# Minibinder mutations against a Pseudomonadota protein-tyrosine-phosphatase

Target sequence: MFQDILFVCVGNICRSPMAEALLKQHLASAHVHINSAGIAALVGQAVYPEIQGIMDRDGIATGQHQARQLTAQMVRQADLILVMQSSQQSYIHNMESTARGKVHLLGKWQEIEIPDPYQKSEEYVEYVYKLINTSVKDWSSRLWLQEGKDK

Starting binder: QKFNREEAEKVFEKLKNKGKLSKKEIEEAEKQFKEIIEFLKNNPDLPESERLNITPLASQYANLLKGESPSSKELVKEWIKFI

Structure prediction before any mutation:
Amino acid sequence: MFQDILFVCVGNICRSPMAEALLKQHLASAHVHINSAGIAALVGQAVYPEIQGIMDRDGIATGQHQARQLTAQMVRQADLILVMQSSQQSYIHNMESTARGKVHLLGKWQEIEIPDPYQKSEEYVEYVYKLINTSVKDWSSRLWLQEGKDK
Amino acid sequence: QKFNREEAEKVFEKLKNKGKLSKKEIEEAEKQFKEIIEFLKNNPDLPESERLNITPLASQYANLLKGESPSSKELVKEWIKFI
């Protein structure tokens, strides 16, 4: 049972806050803590404007997101850590070797990595958004599928 | 061009716990930050795993220096555009 989910990307302004917001919307009634952080975060930065625009368009709340620097404590506290690319997985394994069993690619179930949409075309940002949304739904399905039987 | 990672780490460790940086300390941090940025710019083919070993130090300097001076703000802007 996973209660603490941590999404990680590099800057914590594009991919990981998008994934965080999408999972929060999907699991609105769960007792699951969903957070994000960046390997090289600009602490206090808001969601990147182009990403915020997509979230606003689709009615997905990002709250008052402020970029956070990933720490070993965050890694230790998380039950599941979802990263965008294998290099980020390796980074976390090197930071905290005890985390090897709980760090997975967000795109695992599609056998993909999630590319960085930062400063790319609107089309590419939309493409990355769709990859993340599909991946978040895949993880939700596999982790909380049994909760859906109440419906 | 090579940057001195050990020196950059030492300078950051020295300065991270200070509440307020002196003009000289800001200049010292800016020097290190600029060297990291230039190294990454001059080595675009660096394997991503190696970039990720260095990139957090650059962002730590950016976080240390944001709001400190006009030159610091320009370096932080440069870093944001680069990453």

All structures here are computed, and every change in binding is a prediction rather than a measurement.

## The faces of binder helices 3 and 4

The first candidate is Ala62→Ser + Lys81→Asn. Ala62, in binder helix 3, grazes target Leu42, while Lys81, in helix 4, brushes target Tyr118 and Gln119. In this model, the pair appears to weaken binding. The variant has no reliable placement, and neither mutation can be blamed individually.

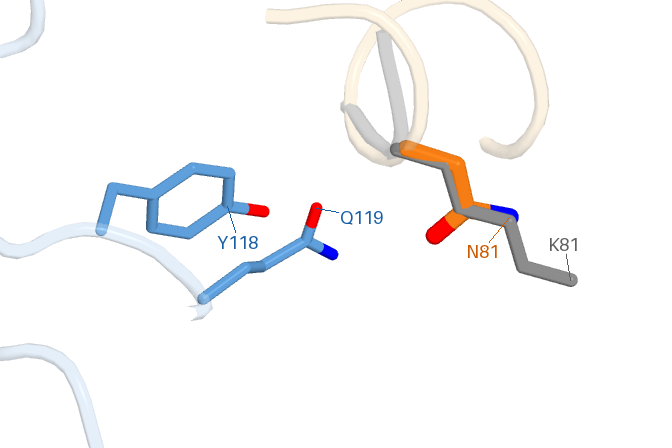
Lys81→Asn overlaid on the earlier pose near target Tyr118 and Gln119, with the old side chain gray, the new one orange and target residues blue. Only one of the repeated predictions is pictured each time, with dashes for its possible hydrogen bonds; the text counts only contacts that most of the models share.

Ser59→Val replaces a helix 3 residue that rests on target Ala40 and hydrogen-bonds to its backbone. Predicted engagement of the target wanes. No dependable pose emerges, but a branched valine may be too bulky so close to the target loop.

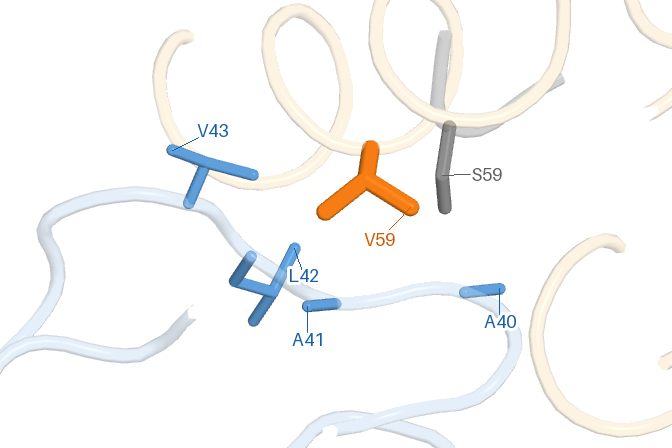
Ser59→Val with target Ala40, Ala41, Leu42 and Val43.

Ala62→Asn + Lys81→Arg revisits the light contacts with target Leu42, Tyr118 and Gln119. The candidate behaves as a poorer binder in the prediction, and its position is uncertain. Arginine preserves the charge at 81, so a polar amide beside Leu42 is a plausible, unisolated cause.

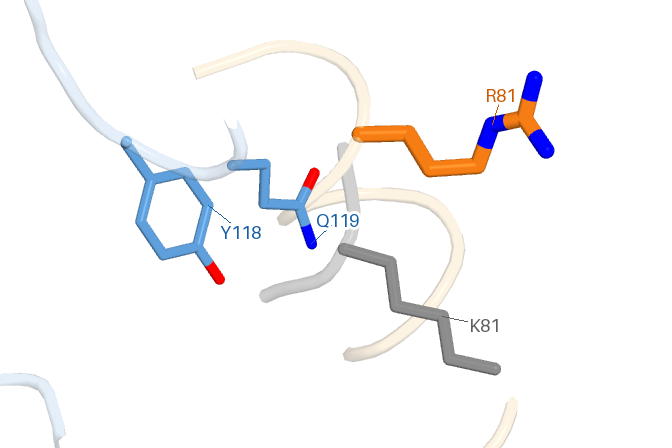
Lys81→Arg overlaid on the earlier pose beside target Tyr118 and Gln119.

Asn63→Trp changes a helix 3 residue that hydrogen-bonds to the backbone of target Ala41 and Val43 and lies against Val43. Predicted affinity falls below that of the current lead, still the starting design. No clear binding mode results; an indole probably cannot reproduce the bonds of a compact amide, which both donates and accepts.

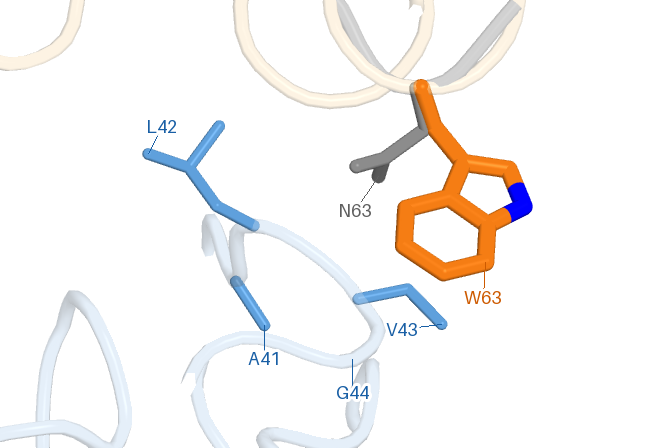
Asn63→Trp with the target loop from Ala41 to Gly44.

Glu48→Lys + Leu52→Met alters two helix 3 residues that contact target Ser87, with Leu52 also reaching target Gln88. The model suggests that the pair leaves the binder worse at binding. Without a trustworthy pose, the charge reversal cannot be separated from the more flexible hydrophobic side chain.

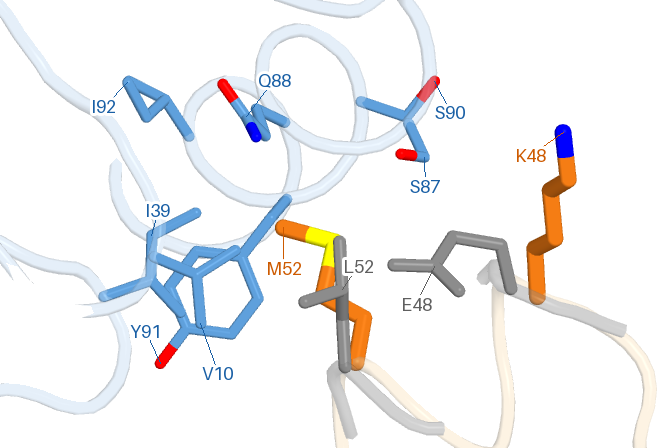
Glu48→Lys + Leu52→Met overlaid on the earlier pose, near target Ser87, Gln88 and Tyr91.

Ser49→Arg + Asn63→Gln combines a position that skims target Ser87 with the amide bonded to target Ala41 and Val43. Computed engagement weakens, and the binder finds no settled position. The extra methylene of glutamine may misalign the amide, although the arginine could also contribute.

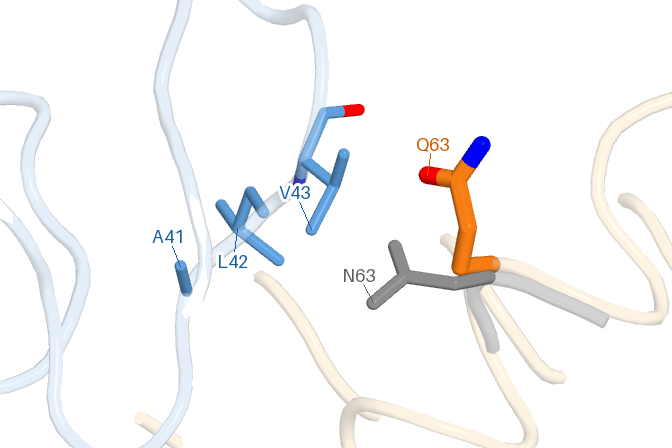
Asn63→Gln with target Ala41, Leu42 and Val43.

Ala62→Arg + Ile80→Ala changes two neighbors of target Leu42. Ala62 meets it lightly, whereas Ile80, in helix 4, presses against it and makes a backbone hydrogen bond with target Tyr118. This candidate is modelled as a compromised binder, with no reliable pose. Either added bulk and charge or lost hydrophobic cover around Leu42 could be responsible.

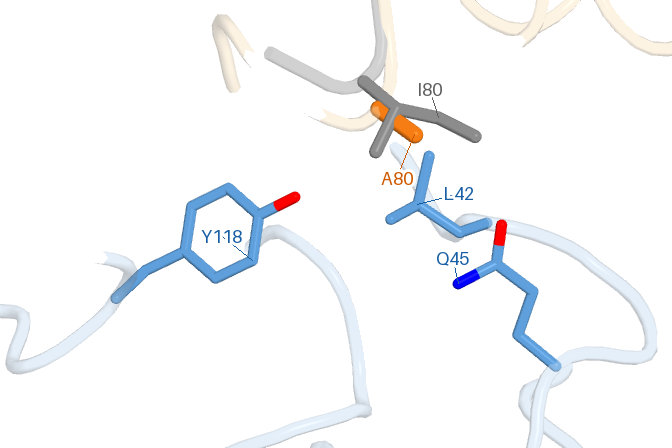
Ile80→Ala with target Leu42, Gln45 and Tyr118.

## The binder's C-terminal end

Ile83→Gln replaces the terminal residue, which makes only glancing contact with target Ala40, Leu42, Asp116 and Tyr118. Predicted affinity rises greatly, and this candidate becomes the current lead. Gln83 sits loosely near target Ala40, Tyr118 and Gln119, so the contacts do not explain the gain. An amide may simply suit this partly polar site better.

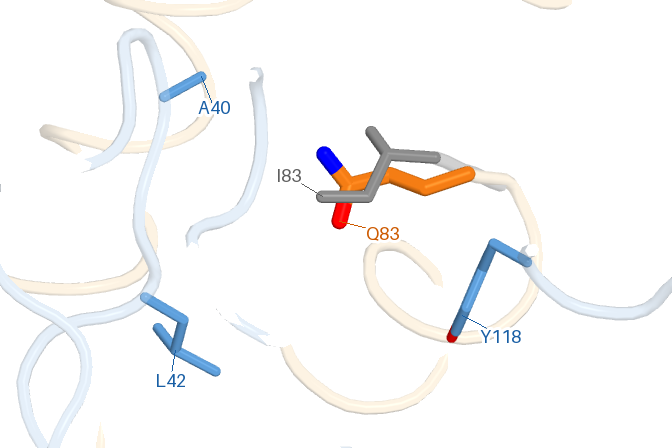
Ile83→Gln with target Ala40, Leu42 and Tyr118.

Trp79→Phe + Ile80→Leu acts on helix 4, where Trp79 has no consistent target contact and Ile80 meets target Leu42 and Tyr118. In this model, the pair appears to improve binding, and both mutations are carried forward. Phe79 brushes target Ala40 and Leu42, and Leu80 keeps its predecessor's contacts. Binder Glu48 gains a hydrogen bond to target Gln88, while binder Leu52 and Val76 now reach target Tyr91 and Leu42, respectively. Together the mutations may let the helices seat more closely.

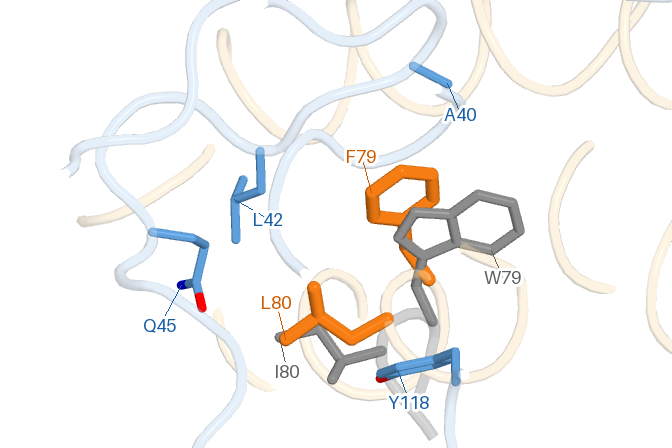
Trp79→Phe + Ile80→Leu with target Ala40, Leu42, Gln45 and Tyr118.

## The N-terminal half of helix 3

Thr55→Ile enlarges a residue that, in the current lead, only skims target Ala40. Modelled engagement declines. Ile55 lies more firmly on Ala40, but binder Leu52 loses contact with target Val10, suggesting that the added bulk displaces a more useful interaction.

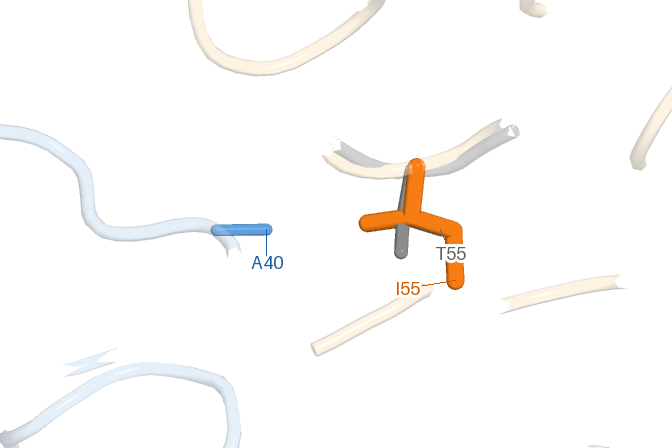
Thr55→Ile beside target Ala40.

Glu48→Ala + Leu52→Ile changes two well-connected residues. Glu48 hydrogen-bonds to target Ser87 and Gln88, and Leu52 nestles among target Val10, Ile39, Ser87, Gln88 and Tyr91. The candidate is predicted to be a much poorer binder and cannot be placed with confidence. Alanine cannot make the side-chain hydrogen bonds, and isoleucine branches nearer the backbone, which may spoil the fit.

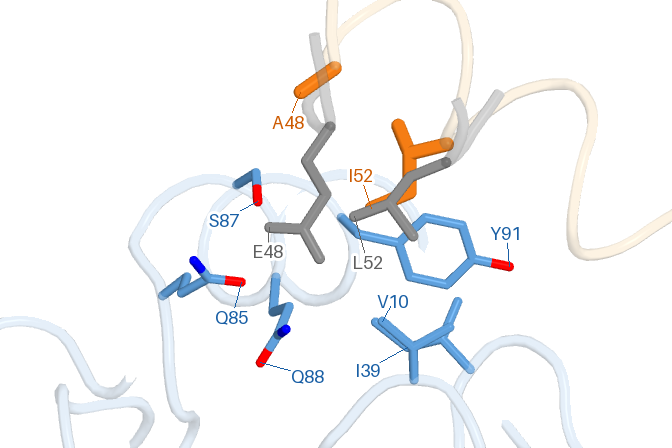
Glu48→Ala + Leu52→Ile overlaid on the earlier pose, near target Val10, Ile39, Ser87, Gln88 and Tyr91.

Leu52→Phe + Gln83→Thr alters the same leucine along with Gln83, which in the current lead hydrogen-bonds to the backbone of target Ala40. Expected affinity drops far below the lead's, and no convincing pose remains. Phenylalanine may overfill the site at 52, threonine may be too short to reach Ala40, or both.

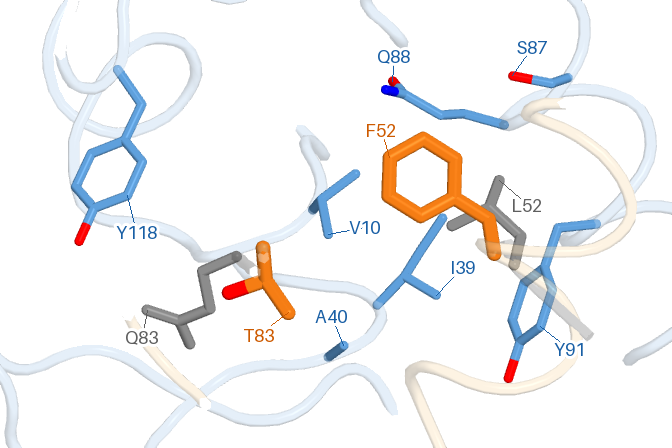
Leu52→Phe + Gln83→Thr overlaid on the earlier pose, near target Val10, Ile39, Ala40, Tyr91 and Tyr118.

Ser49→Gly removes a side chain at the fringe of target Ser87. The model finds binding about the same, and the mutation is not retained. Gly49 still grazes Ser87, and binder Gln83 gains contact with target Tyr118. The serine side chain seems to contribute little.

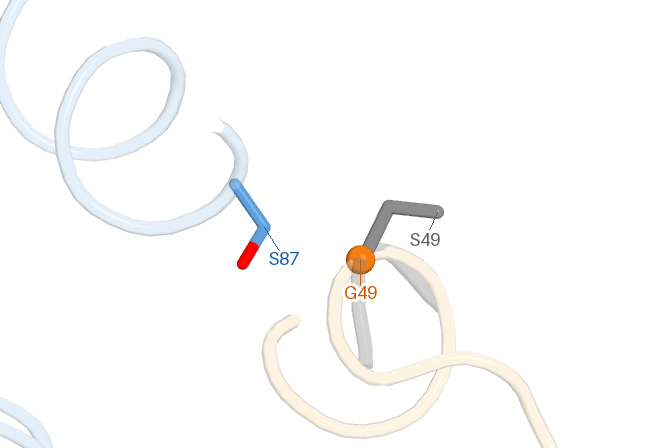
Ser49→Gly beside target Ser87.

## Around target Ala40 and Leu42

Ser59→Ala + Leu80→Met changes Ser59, which now rests on target Ala40 without its original hydrogen bond, and Leu80, which contacts target Leu42 and Tyr118. Predicted engagement strengthens, making this candidate the current lead. Ala59 stays on Ala40 and Met80 on Leu42, though the backbone bond to Tyr118 disappears. Shedding an unpaired hydroxyl while staying small, unlike valine, could help, as could methionine's flexibility; neither mutation is tested alone.

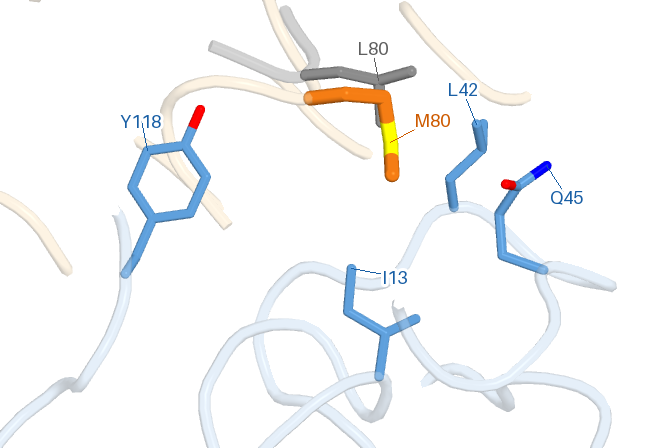
Leu80→Met with target Ile13, Leu42, Gln45 and Tyr118.

Phe79→Asp puts a charge where the ring lightly meets target Ala40 and Leu42. The candidate behaves as a severely compromised binder in the model. Asp79 makes no lasting target contact. Binder Lys66 gains contact with Leu42, but binder Met80 loses it, and binder Glu48 loses its bonds to target Ser87 and Gln88. Such distant changes suggest that the ring supports the binder's overall seating.

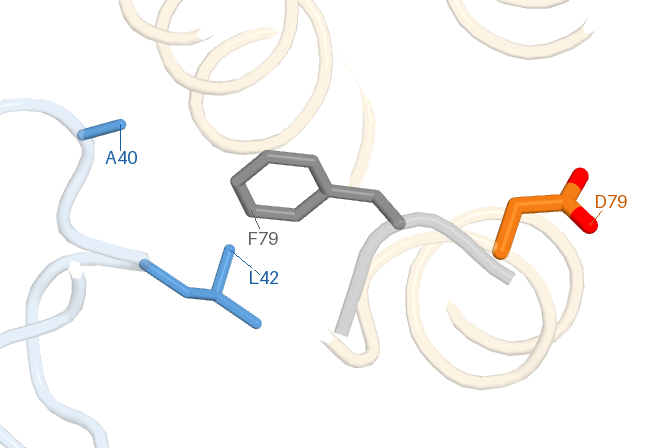
Phe79→Asp with target Ala40 and Leu42.

Asn53→Asp + Lys66→Gln pairs a helix 3 residue lacking stable target contact with a loop lysine that hydrogen-bonds to the backbone of target Val43. Computed affinity declines from the current lead. Asp53 remains unengaged, and Gln66 lies against target Leu42 without the bond to Val43. That loss is the likeliest cause, though the new negative charge may also matter.

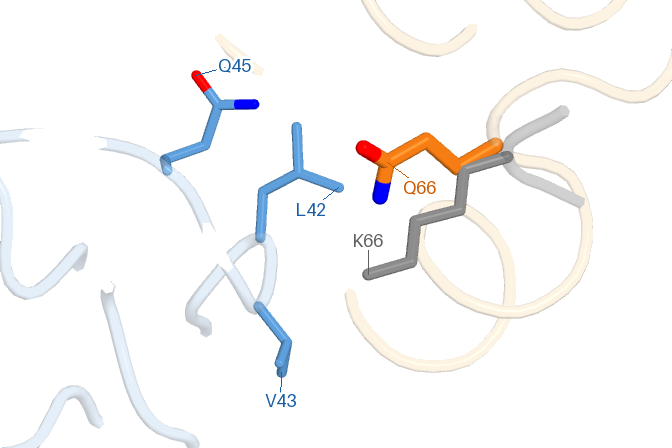
Lys66→Gln with target Leu42, Val43 and Gln45.

Ala62→Trp places a large ring where alanine just reaches target Leu42. In this model, it appears to leave the binder far worse at binding. Binder Trp62 and Phe79 now press on Leu42 and binder Met80 reaches target Tyr118, but binder Asn63 and Val76 lose their hold on Leu42. The ring probably crowds out the existing fit, consistent with the predicted losses in every pair that enlarges position 62.

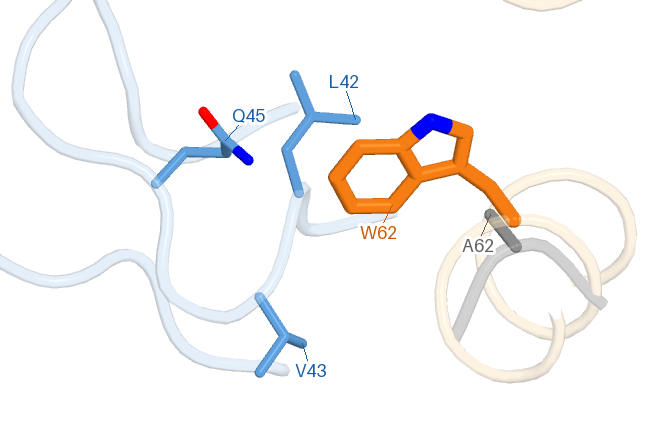
Ala62→Trp with target Leu42, Val43 and Gln45.

## The polar contacts of binder positions 48 and 83

Glu48→Tyr + Gln83→His replaces the glutamate bonded to target Ser87 and Gln88 and the glutamine that lies on target Ile13 and bonds to the backbone of target Ala40. Predicted engagement falls sharply. Tyr48 still touches Ser87 but bonds to target Gln85 instead. His83 keeps the Ala40 bond while trading Ile13 for target Gly11 and Tyr118, and binder Leu52 loses target Tyr91. The rings may shift the binder, though their effects cannot be separated.

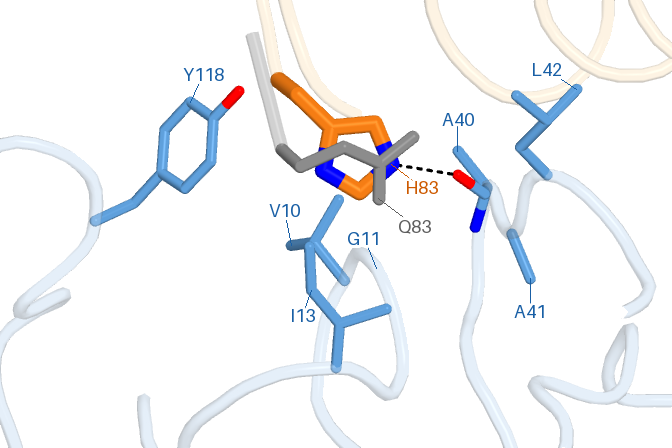
Gln83→His with target Gly11, Ile13, Ala40 and Tyr118.

## The interface as a whole

The best design carries Ser59→Ala + Trp79→Phe + Ile80→Met + Ile83→Gln. It is predicted to bind far better than the starting design, with a confidently modelled interface.

Final binder: QKFNREEAEKVFEKLKNKGKLSKKEIEEAEKQFKEIIEFLKNNPDLPESERLNITPLAAQYANLLKGESPSSKELVKEFMKFQ

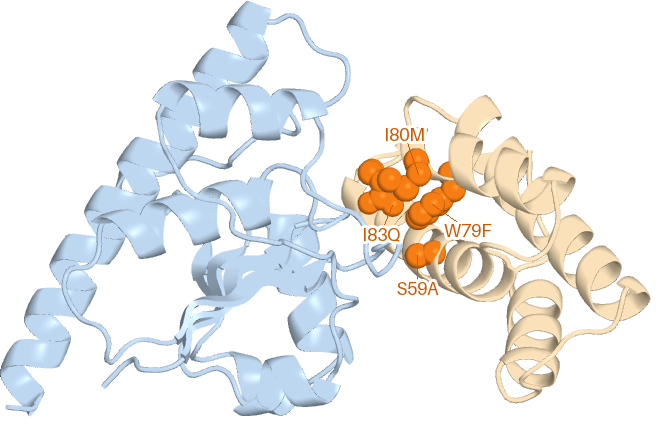
The final complex, with the target pale blue, the binder pale orange and side chains that differ from the start shown as orange spheres.

Along the target loop from Ala40 to Val43, the predictions favor hydrogen bonds to the backbone from binder Asn63, Lys66 and Gln83, with hydrophobic cover of target Leu42 from binder Val76 and Met80. Positions 59 and 62 fare best as alanine, and position 79 as phenylalanine, despite its slight direct contact. Glutamine in place of isoleucine at 83 gives the clearest single predicted gain.

At the target's Ser87–Tyr91 helix, the predictions favor Glu48 as a hydrogen-bond partner for target Ser87 and Gln88, Leu52 reaching target Val10, Ile39 and Tyr91, and Pro56 resting on Tyr91. The evidence for 48, 52 and 66 comes only from paired mutations.

The predictions disfavor extra bulk at binder positions 55, 59, 62 and 63, and aspartate at 79. A larger side chain that gains a contact of its own can still lower predicted binding when its neighbors lose theirs.